# Side-chain swaps in a minibinder against a bacterial antitoxin

The target is a bacterial antitoxin. Its site consists of helical surface and adjoining loops, with hydrophobic patches bordered by charged side chains.

Target sequence: MRENEIVLDVLQSIRTAAVRILKKMEAIHSPADFDATEENKDSLDVICMQLTGIGEGLKQIDKLTDGRLLDGYPEVDWKGLKGVRDVIAHQYFSISTEAVYDACRKDIPALMAAVEKIIRDKC

Starting minibinder, 79 residues: SKLSKKEKEKIVKKQAKTLVKLGMDKKKAEDILRKGLPSLLFLSVSIYEFISENKVEPSEKEKKELKKVIKAIFKAANQ

The predicted pose of the binder on its target:
């Protein structure tokens, strides 16, 4: 399989994950909302799983492209998104619903826009 | 935001003291906090990287103080 085909497959998976996050965020209007209901607590778990997958997929894209693809879209916080697994998994200062909320509100829309542009340009 | 650039800088410098107490260089602490205003995830990852790379073992008190840093920057960025 050519590296371009693998990169596009990973980008499609990332786009799907981002869409799922944005859907879950429709009911979340502040960091505190994650704790408001059992449904919202479940949504936080789903969001964290999707964020982790996005971060790992972005690392794979960087490896396959020597970092050259994502560098073309500096408006996205690639460092934050690639490191999100560590923030979620290692609770040195408790899971910060603020950081997850901020990522979902700011970083995921920016990621979505960049991913869609990359996919269009590769078609 | 309702907070001025100068007010945000004051908060950055105040919150940097917590990171410096953990052994972070003052200039680095202020830099990651400034960059944390538009991206709280960047700040969180940067703190984690410092802790991991330097094998810092924060106490429970220090963990609570780090949580307050994250909340203060979130509040400053989203006023």
């Amino acid at each position: 399989m050519r590296e371009n085909e693998i990169v596009l497959d990973v980008l499609q998976s990332i786009r799907t994950a981002a869409v799922r996050i944005l859907k879950k965020m429709e009911a979340i209007h502040s960091p505190a909302d994650f704790d408001a209901t059992e449904e919202n607590k479940d949504s936080l778990d789903v969001i964290c799983m999707q964020l982790t997958g996005i971060g790992e997929g972005l690392k794979q894209i960087d490896k396959l492209t020597d970092g050259r693809l994502l560098d073309g879209y500096p408006e996205v916080d690639w460092k934050g998104l690639k490191g999100v697994r560590d923030v979620i998994a290692h609770q040195y200062f408790s899971i910060s619903t603020e950081a997850v909320y901020d990522a979902c509100r700011k970083d995921i829309p920016a990621l979505m826009a960049a991913v869609e542009k990359i996919i269009r340009d590769k078609c | 935001s309702k907070l001025s650039k100068k007010e945000k800088e004051k908060i950055v410098k105040k919150q940097a003291k917590t990171l410096v107490k953990l052994g972070m260089d003052k200039k680095k602490a202020e830099d990651i906090l400034r960059k944390g205003l538009p991206s709280l995830l960047f700040l969180s990852v940067s703190i984690y990287e410092f802790i991991s790379e330097n094998k810092v073992e924060p106490s429970e008190k220090e963990k609570k103080e780090l949580k307050k840093v994250i909340k203060a920057i979130f509040k400053a960025a989203n006023q």

Nothing here is measured: all structures and effects on binding are computed predictions. Each trial makes one or more swaps in the baseline, the best binder so far.

## The central helix and its neighbours

In trial 1, owing to p.Phe42His, the predicted complex strengthens greatly. On binder helix 3, both rings rest against target Asp77 and Lys79. Phe42 hydrogen-bonds to that aspartate through its backbone, whereas His42 can use its side chain, so a polar ring probably suits this charged patch better. The swap is carried forward.

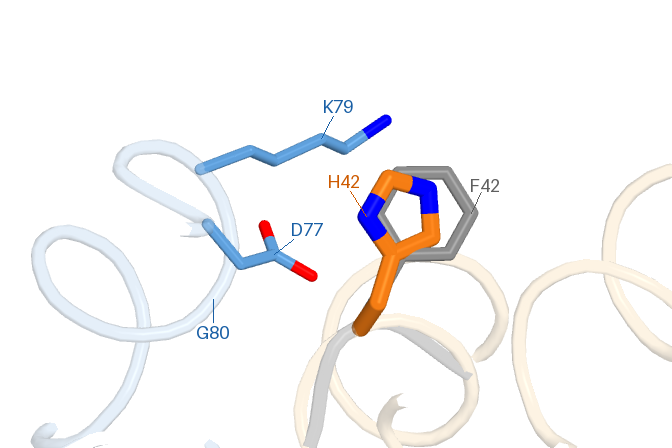
The p.Phe42His swap beside target Asp77, Lys79 and Gly80, with the old side chain gray, the new one orange and target residues blue. Here and below, any dashes link polar atoms that lie close in one sampled model; the discussion ignores those that don't recur across predictions.

In trial 2, the variant with p.Val56Leu and p.Ile70Glu is likely to bind the target far more avidly than the baseline. On binder helix 4, Ile70 only grazes target Ser96, while Glu70 accepts a hydrogen bond from it. Binder Leu37 gains a backbone bond to target Lys106, and binder Ser39 switches its bond from target Asp77 to Asp107. Loop position 56 has no lasting contact in either form, making Glu70 the likelier contributor, though neither swap is tested alone. Both join the baseline.

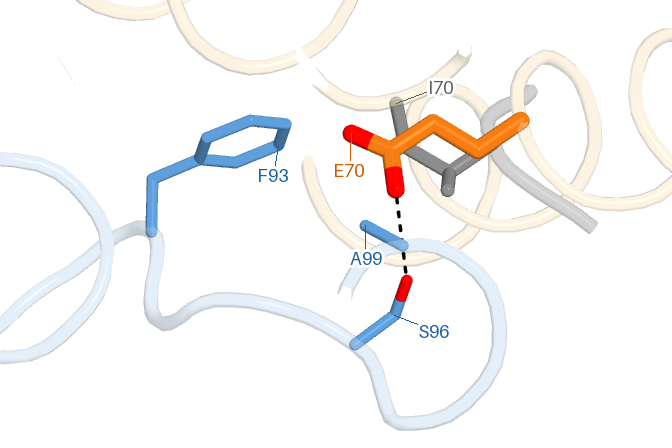
The p.Ile70Glu swap with target Phe93, Ser96 and Ala99.

When trial 3 introduces p.Val45Gln into the baseline, predicted binding declines sharply. Val45, on binder helix 3, covers target Lys79, Gly80, Gly83 and Val87. Glutamine keeps only Gly83 and Val87, and binder His42 loses its hydrogen bond. The glycines leave a shallow surface that seems to favor a compact, nonpolar partner.

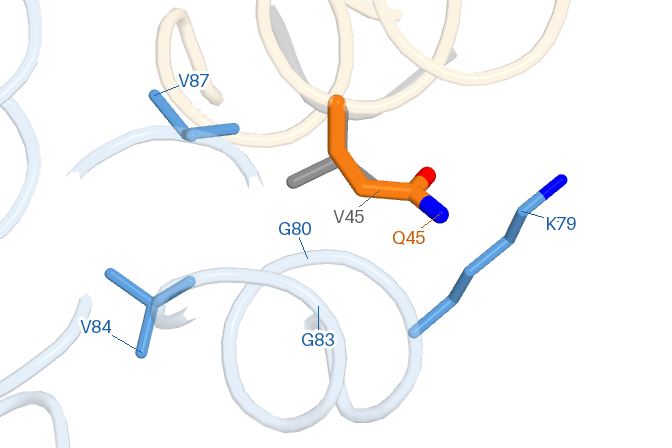
The p.Val45Gln swap facing target Lys79, Gly80, Gly83 and Val87.

## The His90 edge of the target and binder helix 2

Following p.Tyr48Ser in trial 4, the binder is predicted to bind more weakly. The tyrosine on helix 3 lies across target Asp86, Val87 and His90, whereas serine scarcely reaches Asp86. Binder Leu41 and Ser44 pick up contact with target Val87, apparently too little to replace the ring.

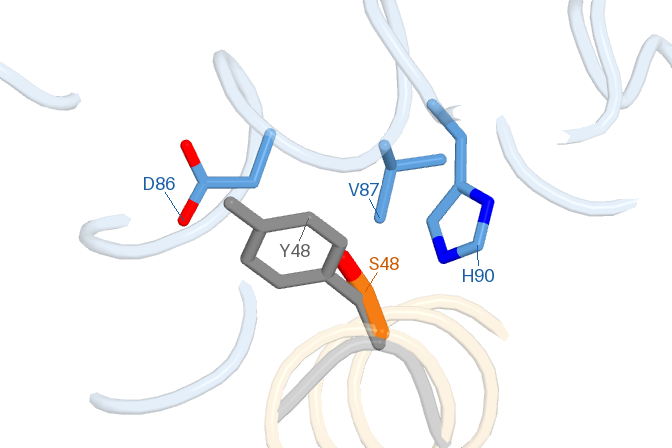
The p.Tyr48Ser swap near target Asp86, Val87 and His90.

With p.Lys35His and p.Tyr48Ser in trial 5, the modelled binder holds the target about as firmly as the baseline does. Binder Ser48 now hydrogen-bonds to target His90. On binder helix 2, His35 brushes target Asp77, where lysine has no stable contact. The histidine appears to offset the serine's cost, but the pair is not adopted.

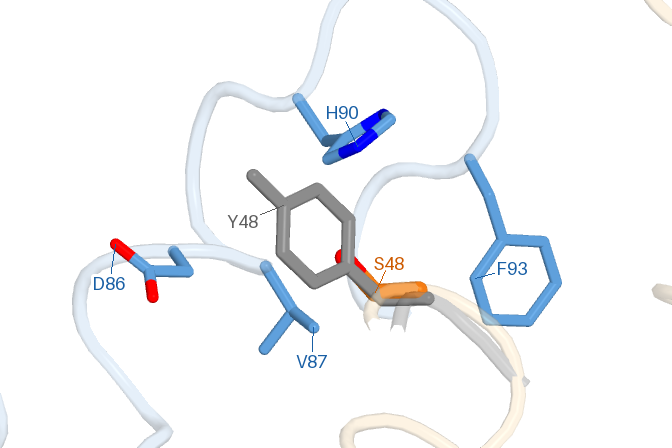
The p.Tyr48Ser swap in trial 5, with target Asp86, Val87, His90 and Phe93.

Against the target, p.Leu37Phe and p.Tyr48Ser in trial 6 make for an essentially unchanged binder in the prediction. Binder position 37 keeps its bond to target Lys106, a backbone interaction open to either residue, while binder Ser48 only skims target Asp86 and His90. These contacts do not explain why the serine is tolerated here. The baseline stays.

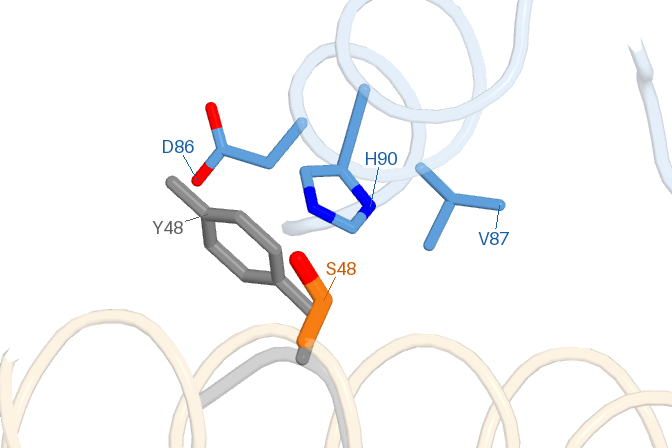
The p.Tyr48Ser swap in trial 6, with target Asp86, Val87 and His90.

## The start of binder helix 3 and the face of helix 4

In trial 7, with p.Pro38Asp, the predicted complex stays about as stable as before. In the binder loop preceding helix 3, both residues make only glancing contact with target Asp102 and Lys106, which may explain the tolerance even though binder Asn78 loses its bond to that lysine. The swap is not kept.

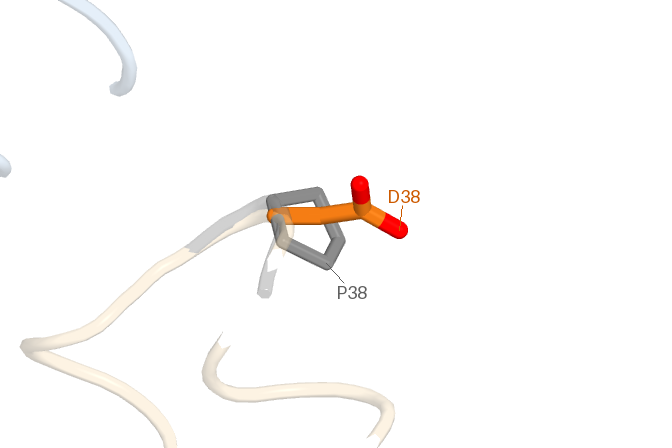
The p.Pro38Asp swap, with no target residue near enough to be drawn.

In trial 8, the variant with p.Leu41Lys, p.Lys71Leu and p.Asn78His is likely to bind far less avidly than the baseline. Beforehand, binder Leu41 nestles among target Gly80, Leu81, Val84 and Ala103, while binder Lys71 and Asn78 meet target Glu98 and Lys106, respectively. The variant cannot be placed reliably, so its contacts are unknown. Burying a charge in the leucine's hydrophobic pocket is a plausible cause, though the helix 4 swaps may contribute.

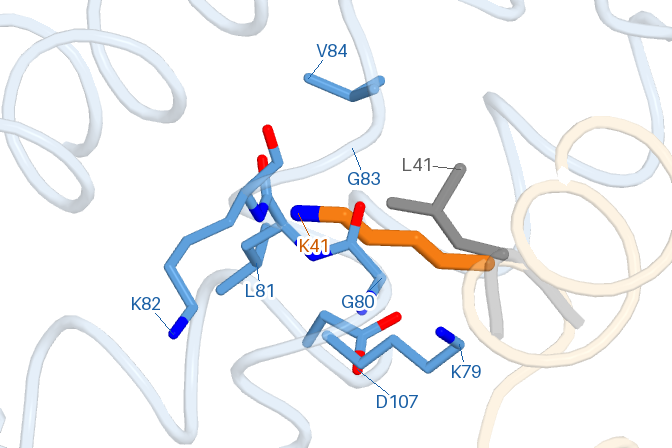
The p.Leu41Lys swap, laid onto the earlier design's pose, near target Gly80, Leu81 and Val84.

When trial 9 introduces p.Leu41Gln and p.Ile47Leu, predicted binding declines steeply. Again no trustworthy bound arrangement emerges. Binder Ile47 normally leans on target Phe93, and leucine preserves its nonpolar character, so suspicion falls mainly on the polar amide at position 41, without being confirmed.

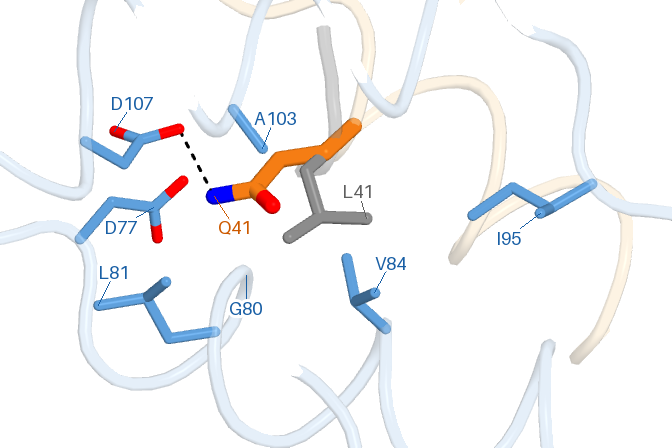
The p.Leu41Gln swap with target Gly80, Leu81, Val84 and Ala103.

Following p.Phe74Arg in trial 10, the binder is expected to bind much more weakly. The helix 4 phenylalanine spans target Pro31, Glu98, Tyr101 and Asp102. Arginine retains only Pro31, and hydrogen bonds to target Ser94, Lys106 and Asp107 disappear elsewhere. Despite its acidic residues, this patch seems to prefer a broad ring to a flexible positive side chain.

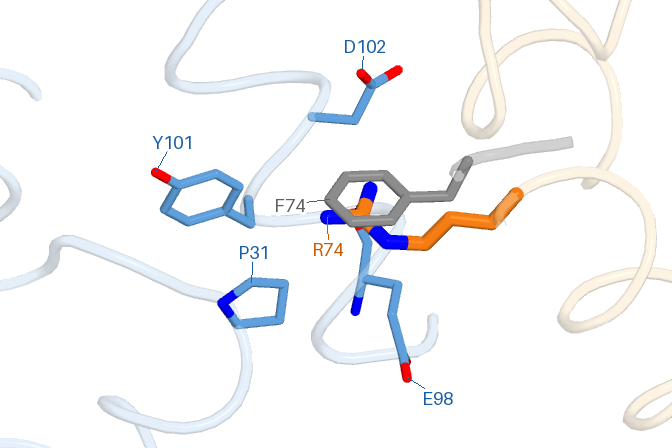
The p.Phe74Arg swap against target Pro31, Glu98, Tyr101 and Asp102.

## Along binder helix 3

With p.His42Phe, p.Ser44Asp and p.Tyr48Leu in trial 11, the modelled binder holds the target less firmly. Binder Asp44 settles against target Val87 and Phe93, and binder Leu48 keeps the tyrosine's partners while adding that same phenylalanine. Position 42, however, returns to a backbone bond with target Asp77. Undoing trial 1 and placing a carboxylate against nonpolar groups could each outweigh the added packing.

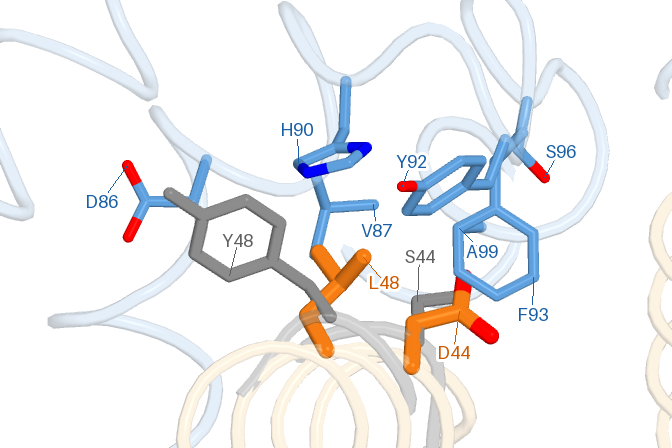
The p.Tyr48Leu and p.Ser44Asp swaps with target Asp86, Val87, His90 and Phe93.

Against the target, p.Ser39Arg and p.Leu41Trp in trial 12 make for a much worse predicted binder. Binder Arg39 replaces a hydrogen bond to target Asp107 with a salt bridge. Binder Trp41 spreads onto target Val87, Ala99 and Val100 but leaves Leu81, and binder Val45 loses target Val87. The bulky ring may distort the fit, although the swaps are not separated. Added contacts need not mean a better interface.

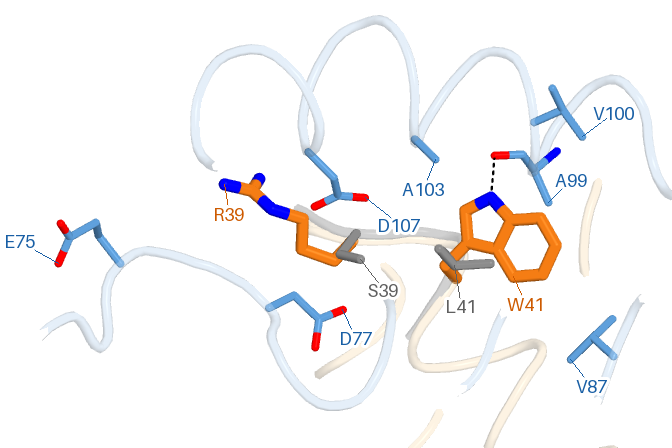
The p.Leu41Trp and p.Ser39Arg swaps with target Asp77, Val87, Val100, Ala103 and Asp107.

In trial 13, owing to p.Lys35His, p.Ser44Thr and p.Tyr48Ser, the predicted complex strengthens. Binder Thr44 sits against target Val87 and Phe93, which serine hardly reaches. Binder Ser48 touches target His90 and bonds to the backbone of target Phe93, while binder His35 remains peripheral. Binder Ser52 gains a bond to target His90, and binder Ile51 and Glu57 meet target Tyr92. Only the threonine distinguishes this variant from trial 5, suggesting that its extra methyl group improves the fit in this setting. All three swaps enter the baseline.

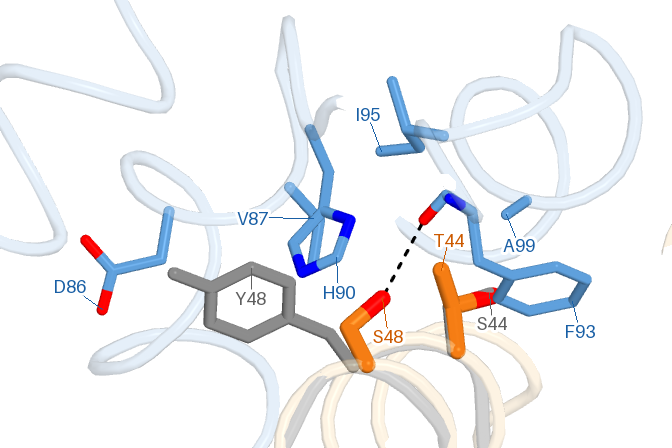
The p.Tyr48Ser and p.Ser44Thr swaps with target Asp86, Val87, His90 and Phe93.

## The ends of binder helix 3 and their surroundings

In trial 14, the variant with p.Leu40Thr and p.Pro58Leu is likely to bind far less avidly than the baseline. Binder Thr40 adds a hydrogen bond to target Asp102 but gives up the leucine's contact with target Glu98. In the binder loop, Pro58 rests on target Tyr92, whereas Leu58 finds no steady partner. Lost packing at either position may outweigh the new bond.

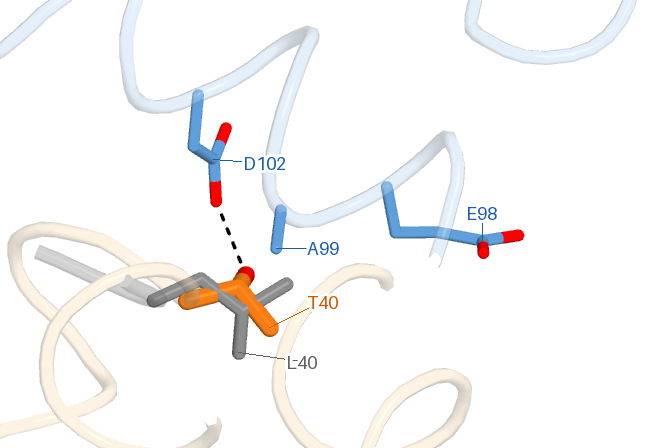
The p.Leu40Thr swap beside target Glu98, Ala99 and Asp102.

When trial 15 introduces p.Ser39Asp, p.Leu40Pro and p.Glu49Ala, predicted binding declines severely. No dependable complex is obtained, but the baseline's contacts suggest a liability for each swap. Aspartate would face target Asp77 and Asp107, proline lacks the amide hydrogen for a backbone bond to target Asp102, and alanine cannot form the salt bridge with target Lys79.

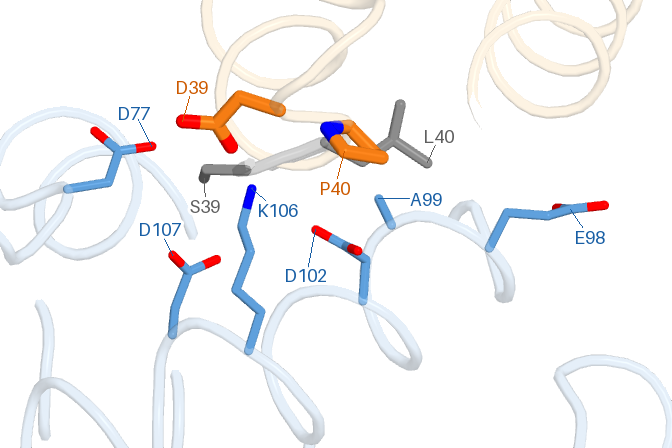
The p.Ser39Asp and p.Leu40Pro swaps with target Asp77, Glu98, Asp102 and Asp107.

Following p.Leu41Ala and p.Lys67Gln in trial 16, the binder is predicted to bind much more weakly. Binder Ala41 reaches only Gly80 in the target pocket. On binder helix 4, Gln67 merely grazes target Phe93 and Ser94, losing the lysine's packing and hydrogen bond. An underfilled pocket and a looser hold on the target loop may both matter.

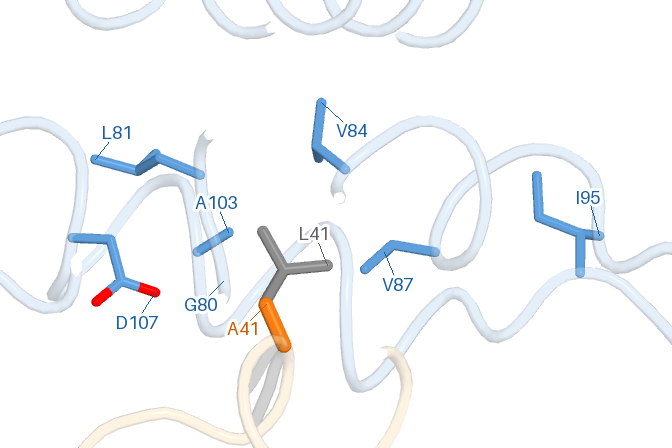
The p.Leu41Ala swap with target Gly80, Leu81, Val84 and Ala103.

## The whole interface

The best design comes from trial 13 and is predicted to bind far better than the start, with a confidently modelled interface. It carries p.Lys35His, p.Phe42His, p.Ser44Thr, p.Tyr48Ser, p.Val56Leu and p.Ile70Glu.

Final sequence: SKLSKKEKEKIVKKQAKTLVKLGMDKKKAEDILRHGLPSLLHLTVSISEFISENKLEPSEKEKKELKKVEKAIFKAANQ

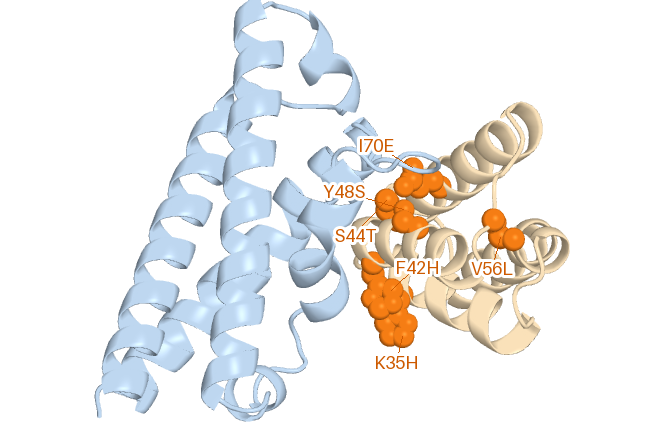
The final complex, with the target pale blue, the binder pale orange and side chains that differ from the start as orange spheres.

The predictions favor a closely fitted nonpolar core on the binder: Leu41 in the pocket by target Leu81 and Val84, Val45 over the target glycines, Thr44 against target Val87 and Phe93, and Leu40 and Phe74 beside target Glu98 and Asp102. Around it, they favor hydrogen-bonding side chains, with binder His42, Glu70 and Ser39 paired with target Asp77, Ser96 and Asp107, respectively. Serine at binder position 48 is acceptable only alongside supporting swaps.

They disfavor glutamine at binder position 45 and arginine at 74. On the less direct evidence of combined swaps, they also disfavor charged, polar, oversized or undersized replacements for binder Leu41, acids at positions 39 and 44, and giving up the packing of binder Leu40, Pro58 or Lys67.